A nanobody against a bacterial DUF559 domain-containing protein

The target, a bacterial DUF559 domain-containing protein, had this sequence: MSTERPRALRKNPTEAERSLWKHLRLRQLEGEKLRRQQPLGRYVVDFVCLEKRLIVELDGGQHAEQVASDAERTAWLESQGFRVVRFWNHHVLNDIEAVKEAIRDALLRR

The starting nanobody had this sequence: EVQLVESGGGVVQPGGSLRLSCVASRIIFSLYEWAWYRQTPGNQRDWLATITAGGAAGYADSVKGRFTVSRDNAKNTVYLQMNSLRPEDTALYYCRDQGLGYWGQGTLVTVSS

Predicted starting complex, target first:
Amino acid sequence: MSTERPRALRKNPTEAERSLWKHLRLRQLEGEKLRRQQPLGRYVVDFVCLEKRLIVELDGGQHAEQVASDAERTAWLESQGFRVVRFWNHHVLNDIEAVKEAIRDALLRR
Amino acid sequence: EVQLVESGGGVVQPGGSLRLSCVASRIIFSLYEWAWYRQTPGNQRDWLATITAGGAAGYADSVKGRFTVSRDNAKNTVYLQMNSLRPEDTALYYCRDQGLGYWGQGTLVTVSS
């Protein structure tokens, strides 16, 4: 197994994912139901509110190749009627209140 | 309400350079990815470049090596440096907040001899 190859263990929640989930679960944010690790087409999204069609993705990557593939992923999800907001793991871990407010604002739009 | 204002467009000769700016207000600029798109009449907006909150940048093949996206969080501004411009780069250029999905009104770039 290559050390660079994805494994099932890469699907385990990161620290940032676990931290954000503590604030999203149980309808804590605007009474909206968010789900985690939701399959949508060929992708598994970090968090989604199906009723508001809002996807929240967390980003730890710093590579140019990942930026372009994220753009393709976002374009496809938007073509399916979803909005995609992406936050850097750093901000989730170090400024959770700003991230929560941004998600709240996105949920209240439409 | 969030406002995005593009500027820096104009008329240049082929091979020339321009720097576009997009100033954002009423948004926490540093949290979001920012992107540049362009549009010609009758076509969809084409993605050109994205800069992440962490500072990583990615580009469409059509502009890679010629265009550079950057951000200045202190000024709530995202930039697009465009070098080696070609007539096919003529378009209306938009910035976009990739988180909340806001668009600017665009700035026109014309590359002609």
């Amino acid at each position: 197994m290559s050390t660079e190859r994805p494994r099932a263990l890469r699907k385990n929640p990161t620290e940032a994912e676990r931290s954000l989930w503590k604030h999203l679960r149980l309808r804590q944010l605007e009474g909206e139901k968010l789900r985690r690790q939701q399959p949508l087409g060929r992708y598994v999204v970090d968090f989604v509110c199906l009723e508001k069609r809002l996807i929240v993705e967390l980003d730890g990557g710093q590579h140019a190749e990942q930026v372009a593939s994220d753009a393709e992923r976002t374009a496809w999800l938007e073509s399916q009627g979803f909005r995609v907001v992406r936050f850097w793991n750093h901000h989730v871990l170090n400024d959770i209140e700003a991230v929560k407010e941004a998600i709240r604002d996105a949920l209240l739009r439409r | 309400e969030v406002q995005l204002v593009e500027s820096g467009g104009g008329v240049v000769q082929p091979g020339g350079s321009l720097r576009l700016s997009c100033v954002a207000s009423r948004i926490i600029f540093s949290l979001y990815e920012w992107a540049w798109y362009r549009q010609t009449p009758g076509n969809q907006r084409d993605w050109l470049a994205t800069i992440t909150a962490g500072g990583a940048a990615g580009y469409a093949d059509s502009v890679k090596g010629r265009f550079t996206v950057s951000r200045d969080n202190a000024k709530n501004t995202v930039y697009l440096q465009m070098n080696s411009l070609r007539p096919e780069d003529t378009a209306l250029y938009y910035c976009r907040d990739q988180g909340l999905g806001y668009w600017g009104q665009g700035t026109l770039v014309t590359v002609s001899s």

Residues are numbered sequentially along each chain, without an antibody numbering scheme. The site centred on the target's strand residues V84 to W88, with acidic D59 and the loop carrying Q62 nearby. Helices presented V67, A68, A71 and E78, along with H91, A102 and A106. The nanobody met this surface with all three CDR loops and framework residue W47. Every structure and outcome here came from a prediction, and none was measured.

The first step made two substitutions in CDR1, L31→V and E33→Y. L31 had rested on target H91 and A98, and E33 had formed a salt bridge with target R86. The variant was predicted to bind better and became the best design so far. V31 lay against target F87 and H91, while Y33 hydrogen-bonded to D59 and packed against D59, R86 and F87. Binder I28 also reached the target's A98 and E101. The ring's broad contact may have outweighed the lost salt bridge, though the two substitutions were not separated.

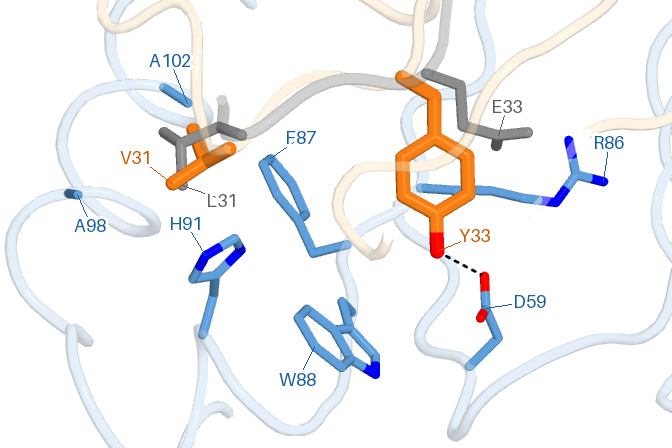
L31→V and E33→Y near target D59, R86, F87 and H91, with old side chains gray, new ones orange and target residues blue. Throughout, dashed lines are the polar contacts of just the one model drawn; the text counts only contacts that most of the models share.

Next came Y32→W in CDR1 and R96→K in CDR3. Y32 had touched target A102, and R96 had made a salt bridge with target E78. The pair scored below the best design so far and was dropped. W32 spread across target V85, F87 and A102, but K96 found no stable partner. Lysine keeps the charge but lacks arginine's reach and forked tip, so the lost bridge was a plausible cause.

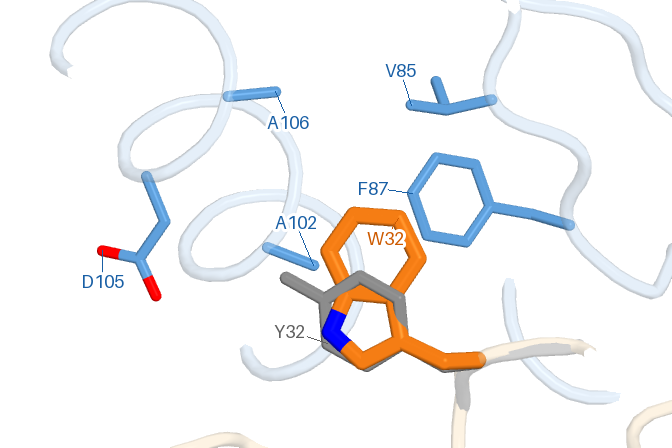
Y32→W beside target V85, F87 and A102.

G99→H altered a CDR3 glycine whose backbone was hydrogen-bonded to that of target V84. By the model, this variant was far less likely to bind, and glycine stayed. H99 bonded to the backbone of target R86 instead and leaned on R86 and F87, while binder Y33 stopped packing against D59. Making room for a side chain probably moved the loop along the target strand.

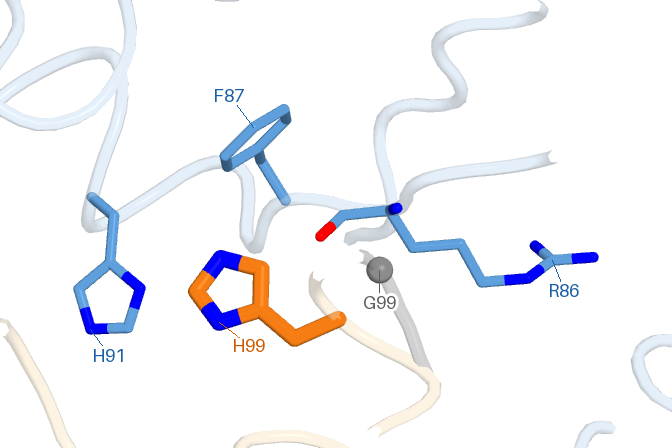
G99→H near target R86, F87 and H91, with the old binder laid onto the new pose.

In CDR2, G58→E replaced a residue that only grazed target A64 and V67. The variant scored far below the best design so far and was discarded. E58 pressed on target V67 and A68, while binder W47 lost A68, Y33 lost F87, and Y102 lost its hydrogen bond to R109. A long, charged side chain against this nonpolar helix face seemed to disturb the whole interface.

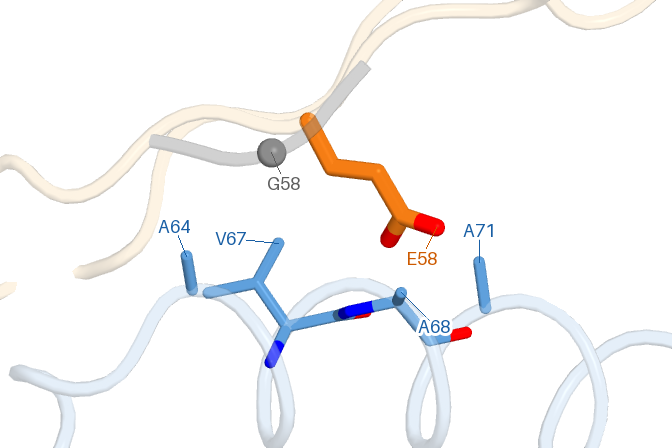
G58→E beside target A64, V67, A68 and A71.

Y33→F removed the hydroxyl from the tyrosine that bonded to target D59 and lay against D59, R86 and F87. Predicted binding was about the same, and tyrosine was retained. F33 kept the packing and added target W88, although binder Y102 lost its hydrogen bond to R109. The ring therefore appeared to matter more than the bond to D59.

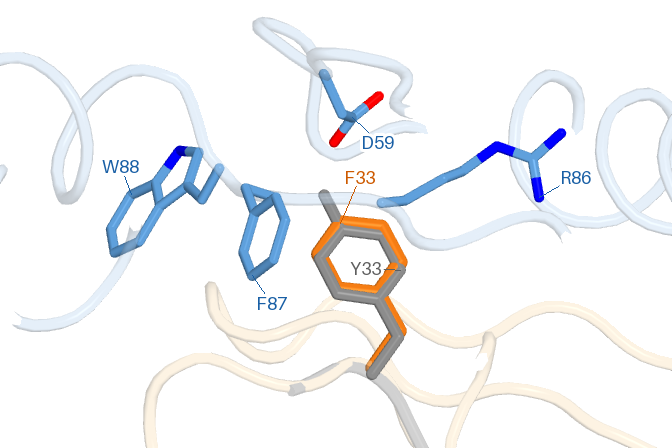
Y33→F among target D59, R86, F87 and W88.

The following step combined A53→L with G58→E. In CDR2, A53 had sat against target W88, and G58 had skimmed A64 and V67. The combination was predicted to bind far worse and was set aside. The model could not place the nanobody reliably, so no new contacts could be read. Glutamate at 58 had already been costly alone, which left the leucine's effect unknown.

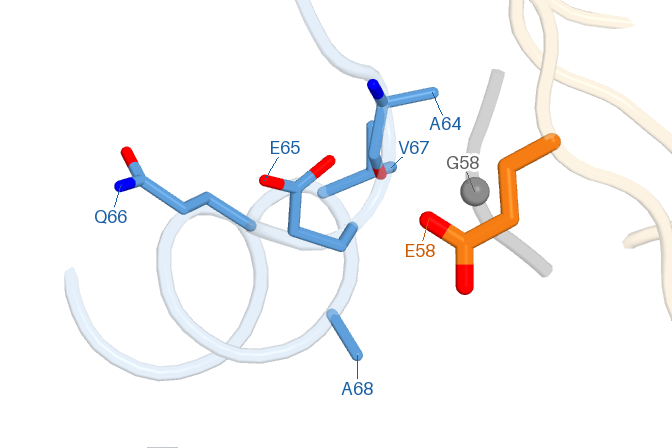
G58→E near target A64, V67 and A68.

A56→V enlarged a CDR2 residue in light contact with target Q62 and V67. This design scored above the best design so far and took its place. V56 settled against Q62, although binder L100 lost contact with target A106 and Y102 lost its hydrogen bond to R109. The small branched side chain probably filled space beside the target loop that alanine had left open.

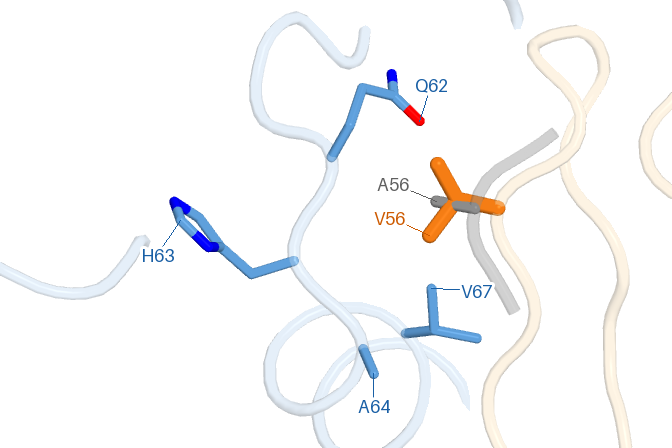
A56→V beside target Q62, H63, A64 and V67.

Two methionines were then introduced, Y33→M and L100→M. Y33 had bonded to target D59 and covered D59, R86, F87 and W88, while L100 in CDR3 had rested on target R109. The model judged the variant far less likely to bind, and both original residues stayed. M100 touched target D105 and A106, and M33 reached only D59 and R86. Losing the ring's contact with the target's aromatic residues was a likely cost, but M100 may have contributed.

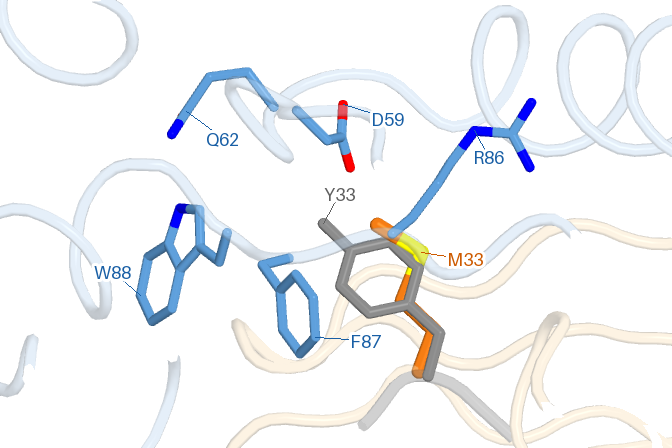
Y33→M near target D59, R86, F87 and W88.

Another step paired I28→P in CDR1 with Q98→M in CDR3. I28 had touched target E101, and Q98 had brushed T74, E78 and V84 to R86. The result was predicted to bind better, and both substitutions were carried forward. P28 had no lasting contact and M98 remained a marginal one, while binder L100 moved its packing from target R109 to D105 and A106. These contacts did not clearly explain the gain, although proline may have stiffened CDR1.

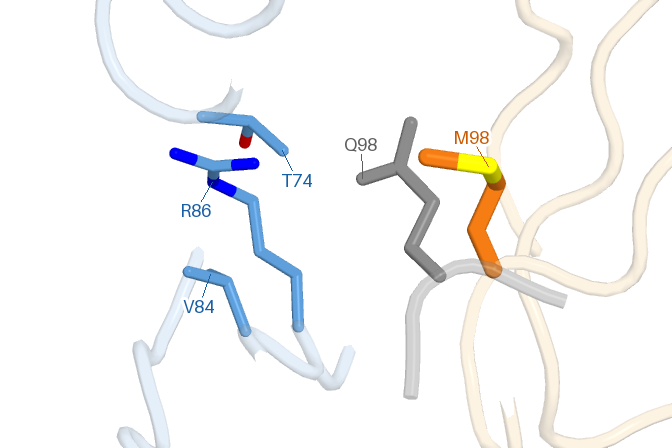
Q98→M near target T74, V84 and R86.

Y33→E and V56→A restored two starting residues, removing the ring that lay on target D59, R86 and F87 and the valine on Q62. The variant fell far below the best design so far in score and was not kept. E33 sat close to the like-charged D59, and A56 hardly reached Q62. The pose shifted, with binder V31, Y32 and L100 losing target F87, A102 and D105, respectively. Charge repulsion probably compounded the loss of packing.

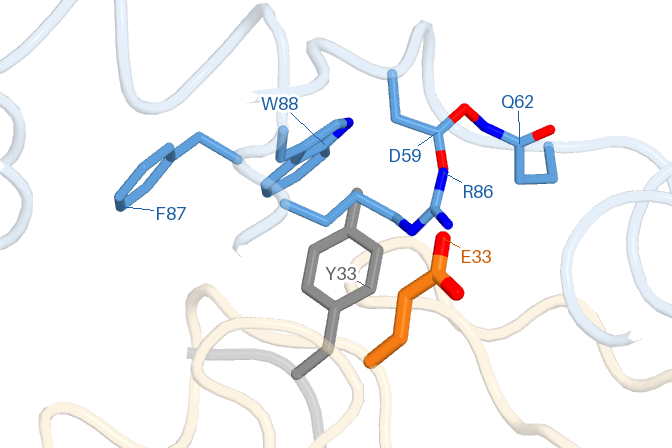
Y33→E near target D59, R86 and F87.

G54→Y put a large ring where a CDR2 glycine had made slight contact with target W88. The model saw no clear change in binding, and glycine remained. Y54 hydrogen-bonded to target D59 and the backbone of Q62, and packed against D59, G61 and W88. Binder A53 lost W88, however, so the new contacts may partly have replaced an existing one.

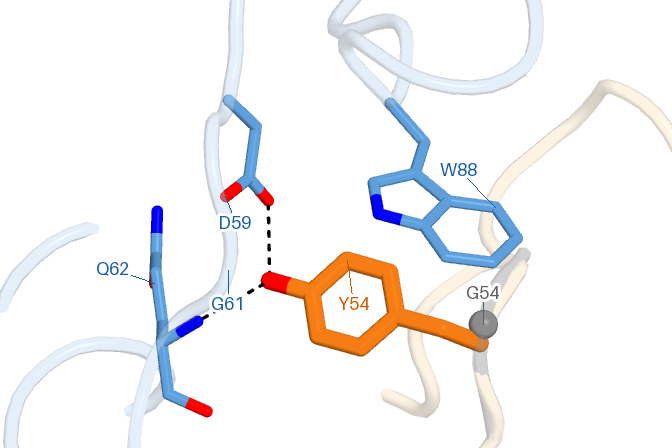
G54→Y among target D59, G61, Q62 and W88.

In CDR3, R96→N and M98→L changed the salt-bridge partner of target E78 and the methionine lying loosely by T74 and V84 to R86. This design was predicted to bind worse and was abandoned. L98 packed against T74 and binder P28 gained contacts, but N96 held on to nothing, and L100 left target D105 and A106. As with lysine at 96, the missing bridge was a reasonable suspect, though neither replacement was tried alone.

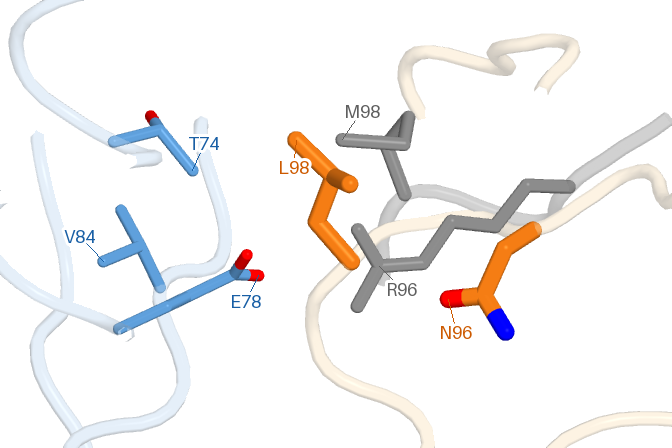
R96→N and M98→L near target T74, E78 and V84.

Y33→W and V56→D replaced the tyrosine on target D59, R86 and F87 and the valine against Q62. Binding became far less likely by the model, and neither was adopted. No dependable pose emerged. Tryptophan may have been too bulky, or aspartate poorly suited to a spot that valine filled, but the two could not be told apart.

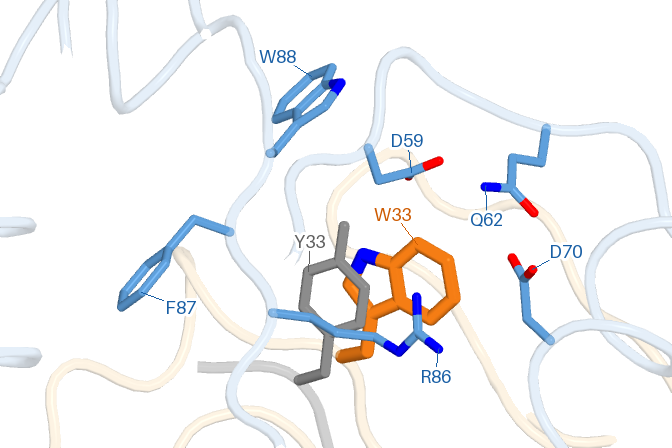
Y33→W near target D59, R86, F87 and W88.

Two isoleucines entered CDR2 with T52→I and V56→I. T52 had lain at the edge of contact with target D59 and V67, and V56 had packed against Q62. The variant scored far below the best design so far, which was retained. I56 still met Q62 and I52 only grazed Q62 and V67, while binder Y33 gained W88 and V31 lost F87. Crowding was possible, but such modest changes did not account for so large a drop.

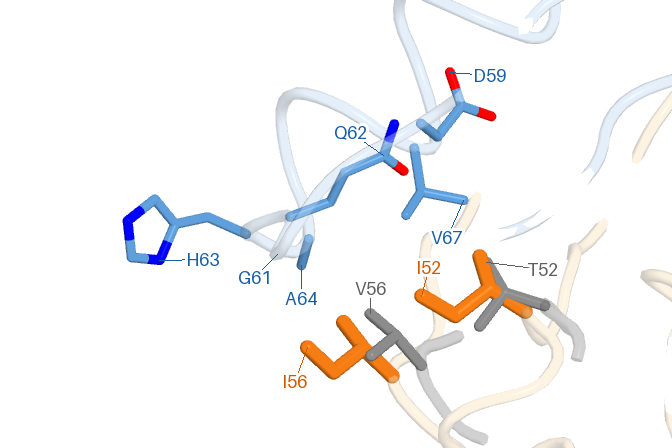
T52→I and V56→I near target D59, Q62 and V67.

S30→N and L100→Y came next. S30 in CDR1 had scarcely touched target H91, whereas L100 had packed against D105 and A106 and bonded through its backbone to R109. The pair was predicted to bind far worse and was dropped. N30 remained peripheral, and Y100 kept D105 and the backbone bond but lost A106. The ring may have fitted this helix less well than leucine, although it was not tested separately.

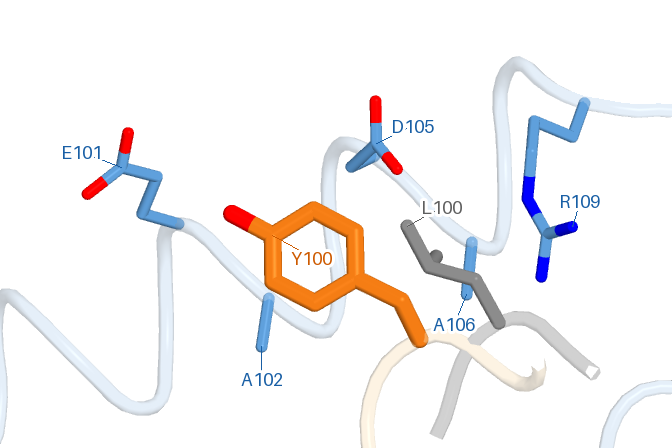
L100→Y beside target D105, A106 and R109.

Y33→L and Y102→R removed two binder tyrosines, one lying on target D59, R86 and F87, the other in CDR3, packed against and hydrogen-bonded to R109. The model rated binding far less likely, and both tyrosines stayed. L33 barely reached D59 and R86, and R102 brought a positive charge close to R109. The pose moved, breaking contacts with target F87, A102 and D105. Poor filling and repulsion could both have contributed.

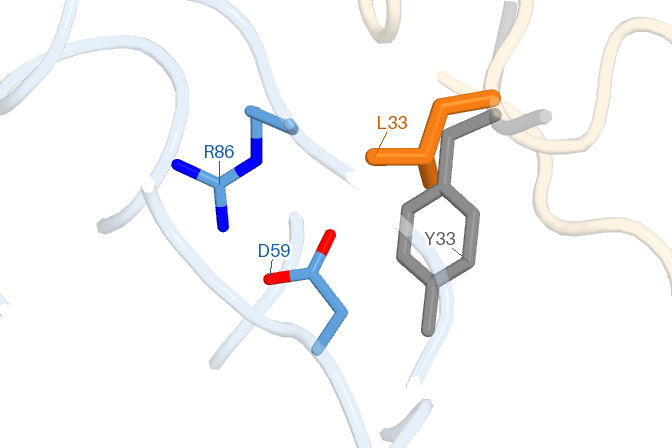
Y33→L near target D59 and R86, with the old binder laid onto the new pose.

Asparagine was tried at two positions, Y32→N and G58→N. Y32 had rested on target F87 and A102, and G58 had lain just within reach of A64 and V67. The design scored far below the best design so far and was discarded. Its placement was too uncertain to give contacts. It had lost an aromatic side chain and gained bulk at 58, and either might have been responsible.

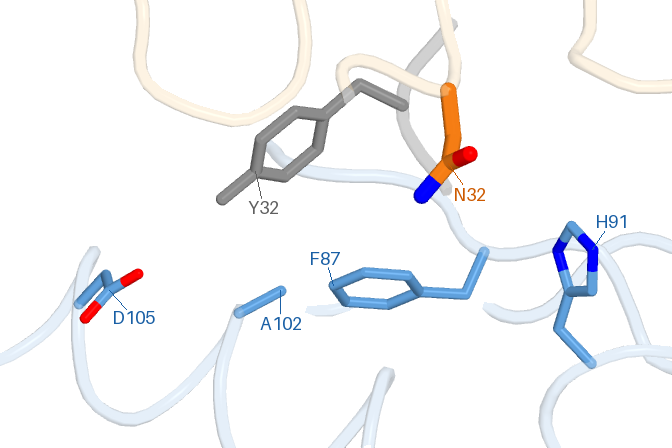
Y32→N near target F87, H91 and A102, with the variant laid onto the earlier design's pose.

S30→T and Y102→K changed the serine at the fringe of target H91 and the tyrosine that held R109. Predicted binding was worse, so neither was kept. T30 stayed marginal and K102 hardly touched R109, although binder T52 gained contact with Q62. Like arginine before it, lysine probably made a poor partner for a positively charged target residue.

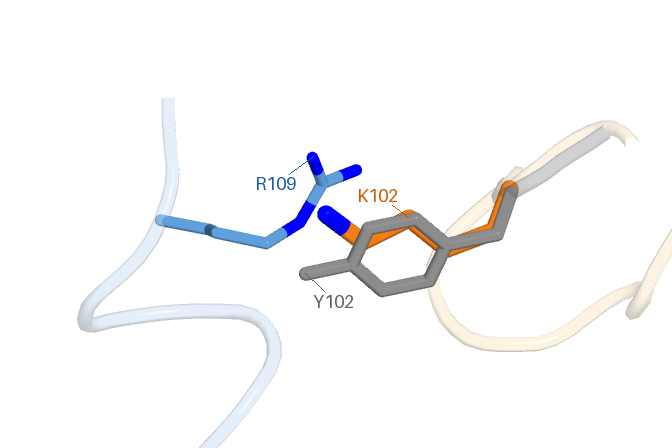
Y102→K beside target R109.

V31→L and G54→P altered the valine on target F87 and H91 and the glycine near W88. The variant scored about level with the best design so far and did not replace it. L31 added target V99, and P54 packed against G61 and W88, but binder Y33 lost F87. Gains and losses may have cancelled, and the result suggested that valine at 31 was not essential.

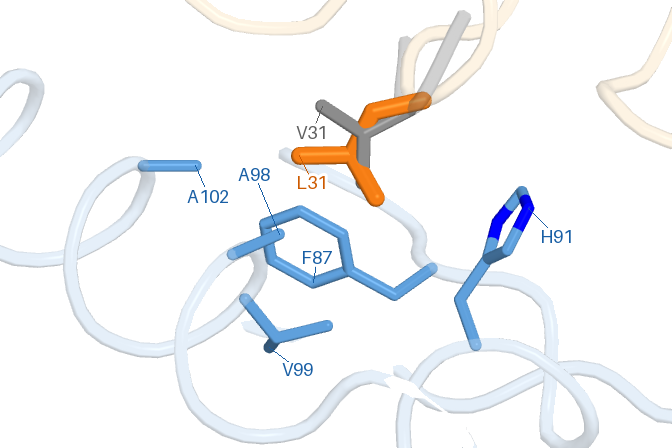
V31→L near target F87, H91 and V99.

The best design overall carried I28→P, L31→V, E33→Y, A56→V and Q98→M. It had a confidently modelled interface and was predicted to bind far better than the starting nanobody.

Its sequence was: EVQLVESGGGVVQPGGSLRLSCVASRIPFSVYYWAWYRQTPGNQRDWLATITAGGVAGYADSVKGRFTVSRDNAKNTVYLQMNSLRPEDTALYYCRDMGLGYWGQGTLVTVSS

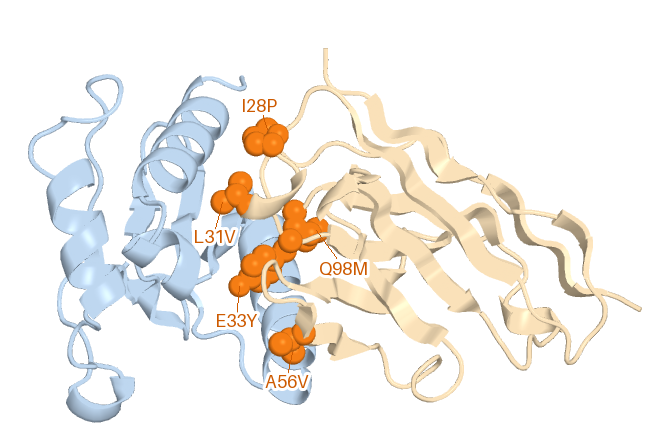
The final complex, with the target pale blue, the binder pale orange and side chains that differ from the start as orange spheres.

Against this target, the predictions favored tyrosine or phenylalanine at binder position 33, lying across target D59, R86 and F87. Beside it, valine or leucine at 31 covered F87 and H91, and Y32 met F87 and A102. Valine suited position 56 against Q62, while W47 and T50, never varied, covered the helix from V67 to A71. In CDR3, the favored arrangement had arginine at 96 for target E78, leucine at 100 for D105 and A106, and tyrosine at 102 for R109, though these were changed only in paired substitutions.

The predictions favored keeping glycine at 58 and 99, where single substitutions were very costly. With less certainty, they argued against an acid at 33 near target D59 and a positive charge at 102 near R109. Position 54 tolerated larger residues without predicted benefit, so added contacts alone did not make a better design.